Student: How does a nanobody grip a helical surface that mixes oily and aromatic side chains with acidic and basic ones? The target is a bacterial YubB ferredoxin-like domain-containing protein.

Target sequence: MGYRSEVGFACDPIVKEIIKTVSEWNKDLRQLINDGDDLTHDKEQGRWRWDWVKWYEGYPEIDTMERIMQFVENAEMQGLSYDSFGFIRIGEDYGDIEQKGAPFEFDLYVNRSVEI

Starting nanobody: QVQLQESGGGLVQAGGSLRLSCAASGSTFSEYIAGWYRQAPGKEREFVAGISDEGSTLYADSVKGRFTISRDNAKNTVYLQMNSLKPEDTAVYYCAVASPRDVLLFVYASKGPAYWGQGTQVTVSS

In silico complex, binder last:
């Protein structure tokens, strides 16, 4: 069945434009973006969620998205910074939480609760 | 390895037109993105235009509406039609190709193209 994750991603307009351009020219990333839920409520920002995704190093679509995040974190283009996006991945294992960028600035949070 | 050869540069008066060509070697050209960069004296190399393996195009703002990129996969060739040329278009123009997985670096990072040609000089006189 494969190990699955829940992923949330949000970004400023400059990063959204980068993702759109790369998606138009890279079939692997385009598939990832198309498979996600576009939750954008602000036409200028990007906002996507993947509820049940194999977020694996070595998968071309995942490597491409990870490369974009690294490009942004490293400010490799004028106007980019670590806070130009937010990323959270929650895996199936308890405590498997990965965050990048500034998710809090984009209202991305981890929620855990106890059911009795 | 992909080898690239640019042609079509030259001297032209402002308002004129030129068509650049870039011939690529290799049987997989149709799977690559292709594009043009330019470098004017004393300036860094900049992206001019690109075309994906599926035909999607992107242009720098400074050339949008004046330049048209196209490709002919049967001839392993990419073209840049340059109309309404201005003196600020004067530069050495370089052809480049890359894998679609490298589009981030190809479009947004000057050091990213996999291979460049030797360049062809375009000079626009006023």
């Amino acid at each position: 069945m494969g190990y699955r994750s829940e992923v949330g991603f949000a970004c400023d307009p400059i990063v959204k434009e980068i993702i759109k351009t790369v998606s138009e020219w890279n079939k692997d990333l385009r598939q990832l973006i198309n498979d996600g839920d576009d939750l954008t409520h602000d036409k200028e920002q990007g906002r996507w969620r993947w509820d049940w995704v194999k977020w694996y190093e070595g998968y071309p679509e995942i490597d491409t998205m990870e490369r974009i995040m690294q490009f942004v974190e490293n400010a490799e283009m004028q106007g980019l910074s670590y806070d130009s996006f937010g990323f959270i991945r929650i895996g199936e294992d308890y405590g498997d939480i990965e965050q990048k960028g500034a998710p809090f600035e984009f209202d991305l949070y981890v929620n855990r609760s106890v059911e009795i | 390895q992909v080898q690239l050869q640019e042609s079509g540069g030259g001297l032209v008066q402002a308002g004129g037109s030129l068509r650049l060509s870039c011939a690529a070697s290799g049987s997989t050209f149709s799977e690559y993105i292709a594009g043009w960069y330019r470098q004017a004296p004393g300036k860094e190399r900049e992206f001019v235009a690109g075309i994906s393996d599926e035909g999607s195009t992107l242009y720098a703002d400074s050339v949008k509406g004046r330049f048209t990129i196209s490709r002919d996969n049967a001839k392993n060739t990419v073209y840049l039609q340059m109309n309404s040329l201005k003196p600020e278009d004067t530069a050495v123009y370089y052809c480049a190709v890359a894998s679609p997985r490298d589009v981030l670096l190809f479009v947004y990072a000057s050091k990213g193209p996999a291979y460049w040609g030797q360049g062809t000089q375009v000079t626009v006189s006023s």

Tutor: It has to cover the nonpolar groups without stranding the charges. All structures and binding effects here come from prediction, not experiment. Numbering runs sequentially along each chain.

Initially, binder Ile33 in CDR1, Ser52 and Leu58 in CDR2, and Val103 and Val107 in CDR3 surround target Trp25. Binder Leu104 and Tyr108 reach target Phe71, while binder Glu54 pairs with target Lys27 and Arg30.

Student: What does p.Leu104Gln do in CDR3?

Tutor: It scores level with the start, which remains the working design. Leucine touches target Val22, Arg67, Ile68 and Phe71; polar glutamine keeps only the last two. Binder Arg101 gains contacts, including a salt bridge to target Asp63, which may compensate.

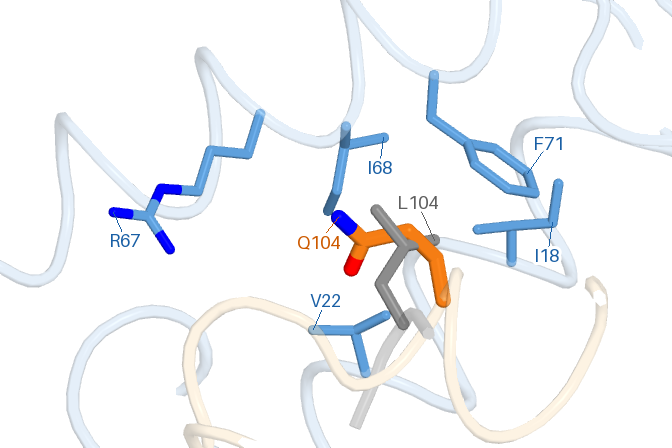
Binder p.Leu104Gln near target Val22, Arg67, Ile68 and Phe71, with the old side chain gray, the new orange and target residues blue. These views use one predicted model apiece and draw its polar contacts as dashes; the text goes by what most predictions agree on, which may be fewer bonds.

Student: And p.Arg101Asn, in the same loop?

Tutor: Predicted binding is essentially unchanged, so it is not kept. Arginine only grazes target Asn26 and Arg67. Asparagine's amide hydrogen-bonds to Asn26, without evident net benefit.

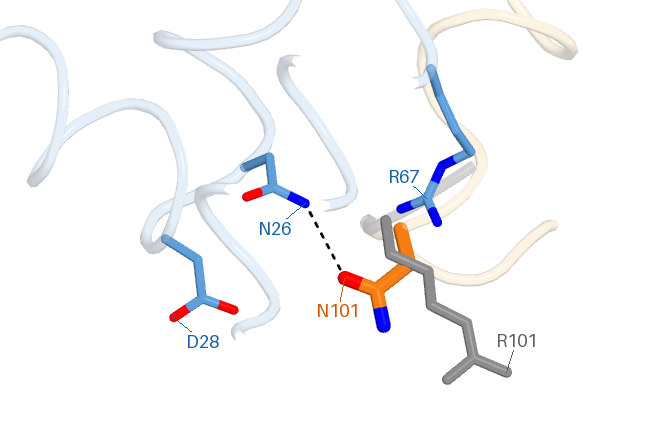
Binder p.Arg101Asn with target Asn26, Asp28 and Arg67.

Student: What about p.Thr57Leu in CDR2?

Tutor: It scores about the same and is dropped. Both side chains merely skim target Trp25, so the extra hydrocarbon probably finds little to cover, although binder Phe106 now rests against that ring.

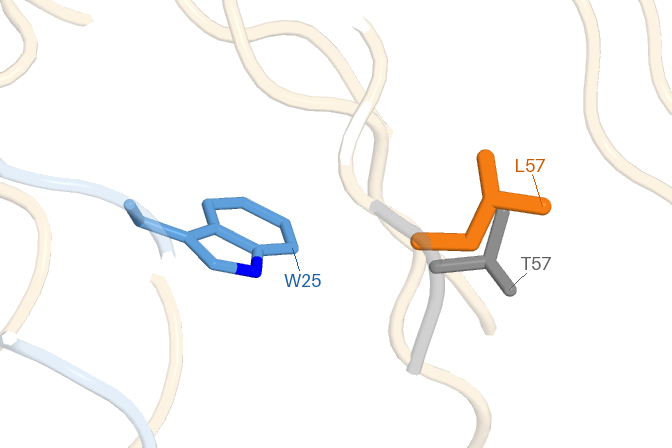
Binder p.Thr57Leu with target Trp25.

Student: Suppose we combine p.Gly50Ile + p.Phe106Met + p.Val107Leu?

Tutor: That scores far below the working design. Originally Val107 lies against target Trp25, with Gly50 of CDR2 and Phe106 of CDR3 at its fringe. The variant has no reliable docking arrangement. Crowding is plausible, but this round cannot single out an edit.

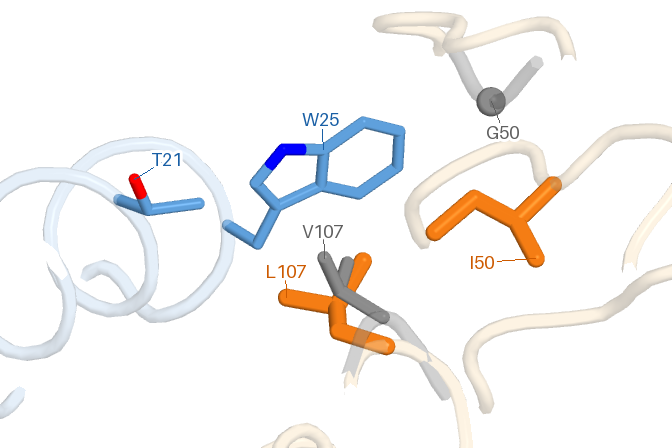
Binder p.Gly50Ile + p.Val107Leu with target Thr21 and Trp25.

Student: How does p.Val107Tyr fare?

Tutor: It is predicted to diminish binding. Valine's contact with target Trp25 disappears, and tyrosine finds no lasting partner, perhaps because its ring is too large. Binder Arg101 and Asp102 gain salt bridges to target Asp63 and Arg67 respectively, but Arg101 also approaches the like-charged Arg67.

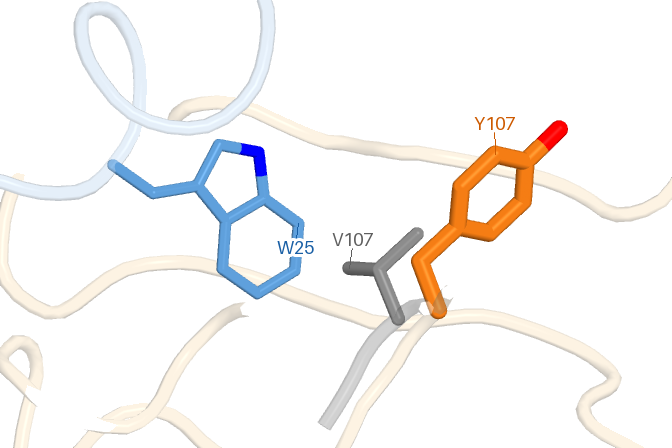
Binder p.Val107Tyr with target Trp25.

Student: What happens with p.Leu58Lys in CDR2?

Tutor: This is expected to enhance affinity, and it becomes the working design. Like leucine, lysine lies against target Trp25, but it adds a salt bridge to target Glu17. A hydrocarbon stem with a charged tip seems suited to this border between aromatic and acidic surface.

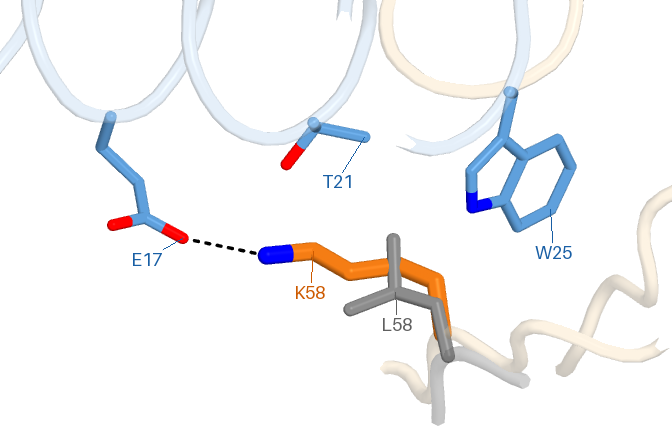
Binder p.Leu58Lys with target Glu17, Thr21 and Trp25.

Student: With Lys58 in place, what about p.Gly50Ser?

Tutor: Expected affinity falls sharply. Glycine hardly reaches target Trp25, yet serine leaves the complex without a trustworthy pose. The earlier variant containing Ile50 did likewise, suggesting that this spot needs glycine's tiny size or backbone freedom.

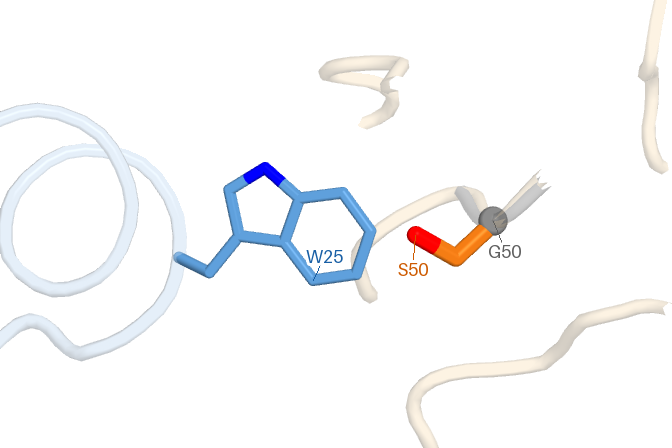
Binder p.Gly50Ser, laid onto the earlier design's pose, with target Trp25.

Student: And p.Asp53Asn + p.Arg101Glu + p.Val107Leu?

Tutor: Together they score level with the working design and are set aside. CDR2 position 53 stays at the margin of target Trp25, and Leu107 preserves valine's contact with it. Glu101 gains a hydrogen bond involving backbone with target Arg67, while binder Leu104 loses target Val22. Gains and losses may cancel.

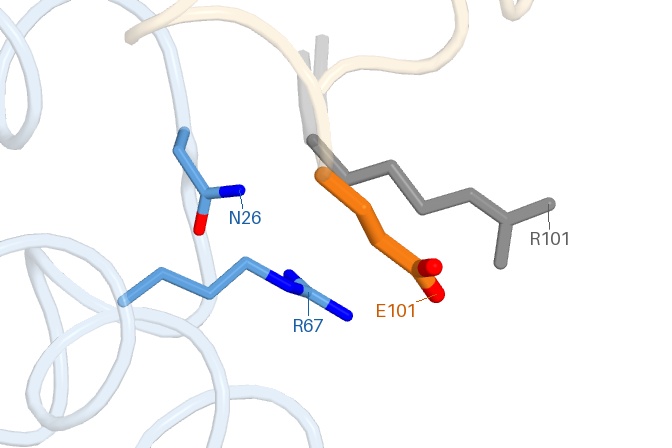
Binder p.Arg101Glu with target Asn26 and Arg67.

Student: What does p.Val103Leu do in CDR3?

Tutor: It is predicted to diminish binding greatly. Both residues contact target Val22 and Trp25, but binder Pro100 loses its backbone hydrogen bond to target Asn26. The longer side chain may push the loop out of position.

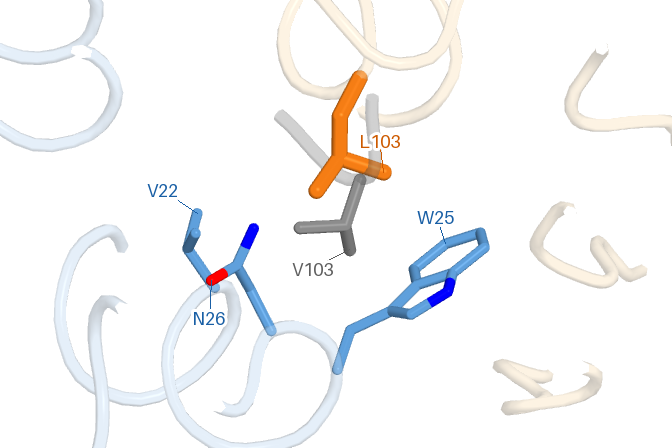
Binder p.Val103Leu with target Val22, Trp25 and Asn26.

Student: And next door, p.Leu104Phe?

Tutor: That scores far below the working design. Phenylalanine keeps leucine's contacts with target Val22, Ile68 and Phe71 and adds Arg67. However, binder Val107 loses target Trp25, and binder Tyr108 loses target Phe71. The rigid ring appears to fit at its neighbours' expense.

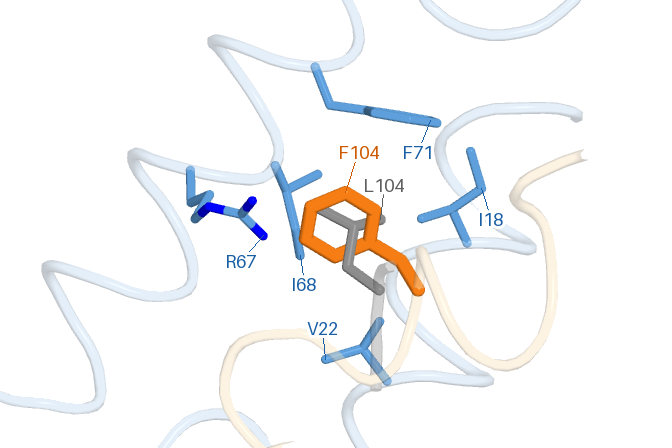
Binder p.Leu104Phe with target Ile18, Val22, Arg67, Ile68 and Phe71.

Student: What about p.Glu54Asp in CDR2?

Tutor: It is expected to reduce affinity. The salt bridge to target Arg30 survives, while binder Phe106 gains target Trp25 and binder Leu105 loses target Phe71. A shorter acid may shift the binder to reach its partner, though the contacts don't settle this.

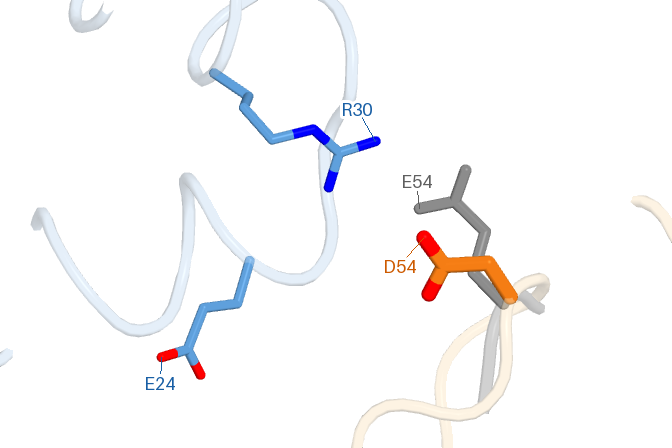
Binder p.Glu54Asp with target Glu24 and Arg30.

Student: How about p.Pro100Glu + p.Leu104Tyr + p.Tyr108Thr, all in CDR3?

Tutor: Predicted binding drops steeply, and no dependable pose emerges. Beforehand, Pro100 hydrogen-bonds to target Asn26, and Leu104 covers target Val22, Ile68 and Phe71. Tyr108 touches target Ile18, Phe71 and Met77 and hydrogen-bonds to Thr21. Losing proline's rigidity, enlarging 104 or shrinking 108 could each contribute.

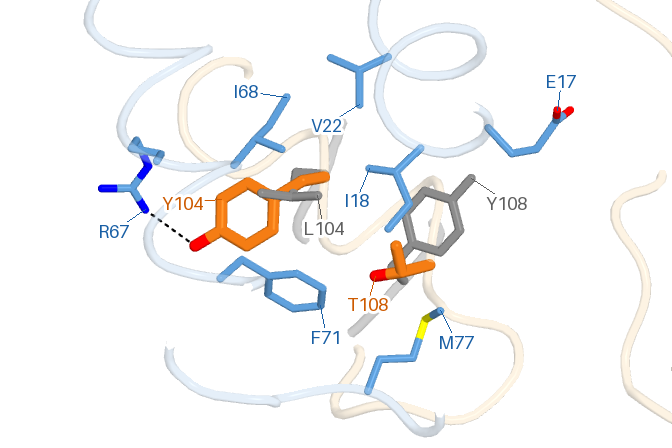
Binder p.Leu104Tyr + p.Tyr108Thr with target Ile18, Val22, Ile68, Phe71 and Met77.

Student: And p.Phe106Trp?

Tutor: It scores well below the working design, a large loss. Either ring just brushes target Trp25. Binder Lys58 gains a salt bridge to target Glu24, and binder Pro100 settles against target Asn26, but binder Leu105 and Val107 lose target Phe71 and Trp25 respectively. The added bulk probably disturbs CDR3.

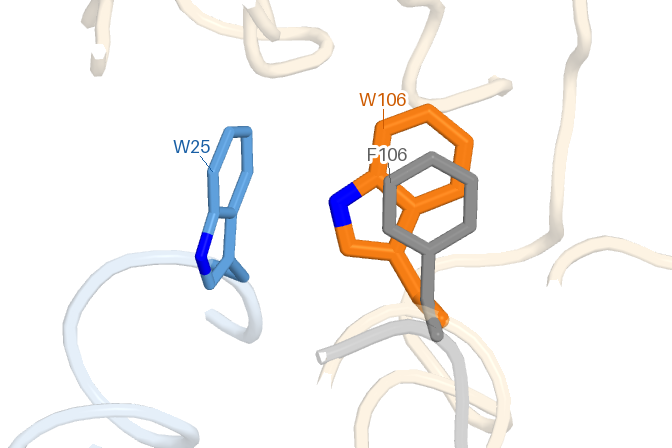
Binder p.Phe106Trp with target Trp25.

Student: What does p.Ile33Pro do in CDR1?

Tutor: A large reduction in affinity is expected. Isoleucine sits against target Trp25; with proline, the binder cannot be placed with confidence. Proline shortens the nonpolar reach and removes a backbone hydrogen-bond donor, and either might matter.

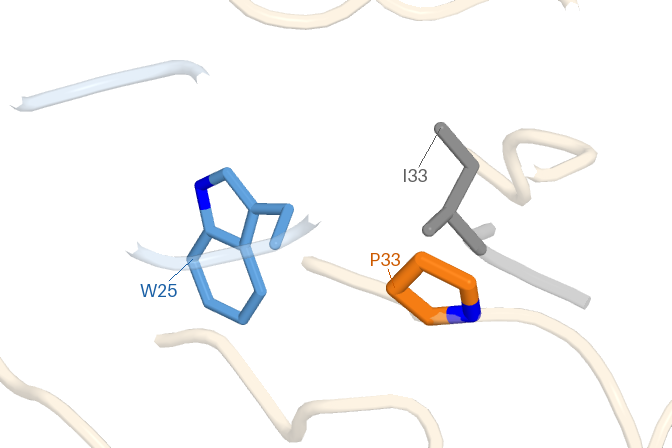
Binder p.Ile33Pro with target Trp25.

Student: What about p.Arg101Asn + p.Leu104Gln + p.Val107Leu?

Tutor: The trio is predicted to boost binding and joins Lys58 in the working design. Where arginine made only glancing contact, Asn101 lies against target Arg67 with a hydrogen bond involving backbone. Gln104 gives up target Val22 but retains Ile68 and Phe71, and Leu107 keeps target Trp25.

Removing a positive charge near Arg67 may help. Yet the first two edits were each neutral on the starting design, and Leu107 never appears alone, so the credit stays with the combination.

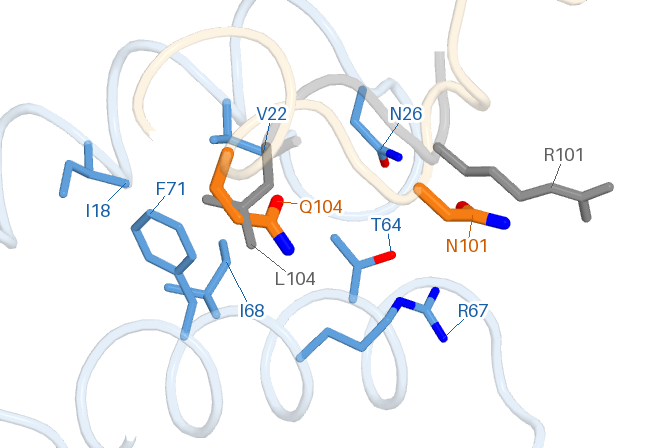
Binder p.Arg101Asn + p.Leu104Gln with target Val22, Asn26, Arg67, Ile68 and Phe71.

Student: And p.Pro113Ala, late in CDR3?

Tutor: It scores above the working design and is carried forward. Neither residue has a persistent target contact. Elsewhere, binder Asn101 adds a hydrogen bond to target Arg67, and target Glu76 gains contact with binder Leu105 and a salt bridge with binder Lys111. Binder Gln104 loses target Ile68. Releasing proline's constraint may let the loop settle differently.

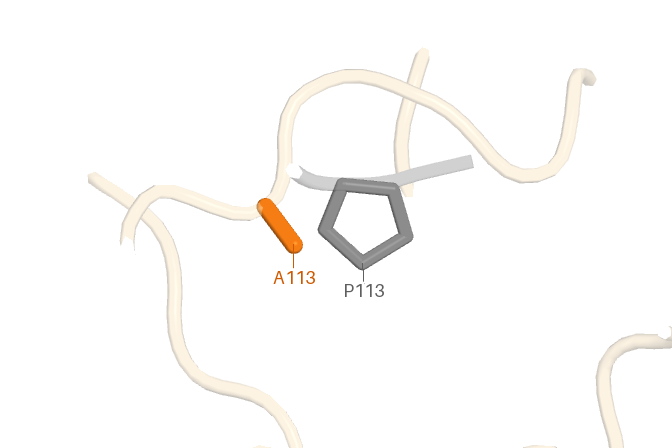
Binder p.Pro113Ala, with the old binder laid onto the new pose and no target residue close enough to draw.

Student: What does p.Gln104Glu do?

Tutor: Expected affinity is about the same, so glutamine stays. Both similarly shaped side chains touch target Phe71, and the new charge forms no salt bridge. Binder Glu54 gains contact with target Lys27, while binder Leu105 loses target Glu76.

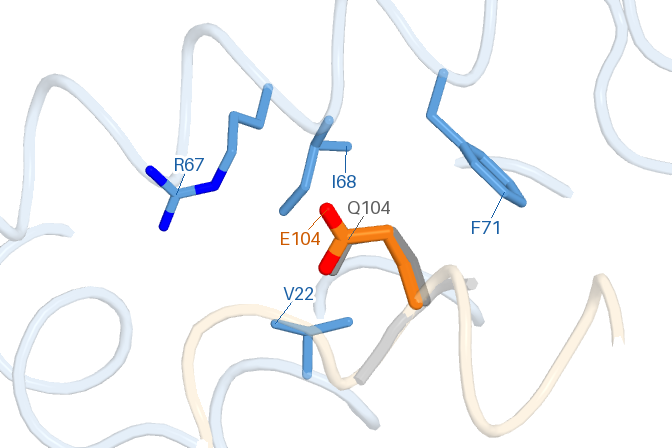
Binder p.Gln104Glu with target Val22, Arg67, Ile68 and Phe71.

Student: Which design comes out best overall?

Tutor: The one carrying p.Leu58Lys + p.Arg101Asn + p.Leu104Gln + p.Val107Leu + p.Pro113Ala. It scores far above the start, with a confidently predicted interface.

Final nanobody: QVQLQESGGGLVQAGGSLRLSCAASGSTFSEYIAGWYRQAPGKEREFVAGISDEGSTKYADSVKGRFTISRDNAKNTVYLQMNSLKPEDTAVYYCAVASPNDVQLFLYASKGAAYWGQGTQVTVSS

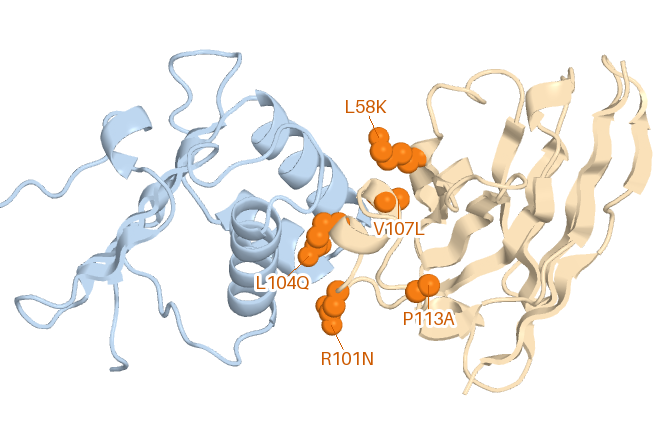
The final complex, with the target pale blue, the binder pale orange and side chains differing from the start as orange spheres.

Student: So what does this target want from a binder?

Tutor: The predictions favor a close-fitting collar around target Trp25, made of binder Ile33, Ser52, Ser56, Lys58, Val103 and Leu107. That means valine at 103, a modest aliphatic residue at 107, and lysine at 58, although its bridge to target Glu17 is absent from the final model.

Target Phe71 is covered by binder Leu105 and a flexible, nonaromatic residue at 104, which can be polar. Binder Tyr108 offers a ring to target Ile18 and Met77 and a hydrogen bond to Thr21.

Around the edge, the favored pairings are binder Glu54 with target Arg30, binder Lys111 with target Glu76, Pro100's backbone with target Asn26, and Asn101's hydrogen bonds with target Asn26 and Arg67. Alanine is preferred to proline at binder position 113, apparently through loop shape.

The predictions argue against replacing binder Gly50, putting proline at 33, shortening Glu54, lengthening Val103, or introducing larger aromatic side chains at 104, 106 or 107. Here an added contact seems to help only when the surrounding fit survives.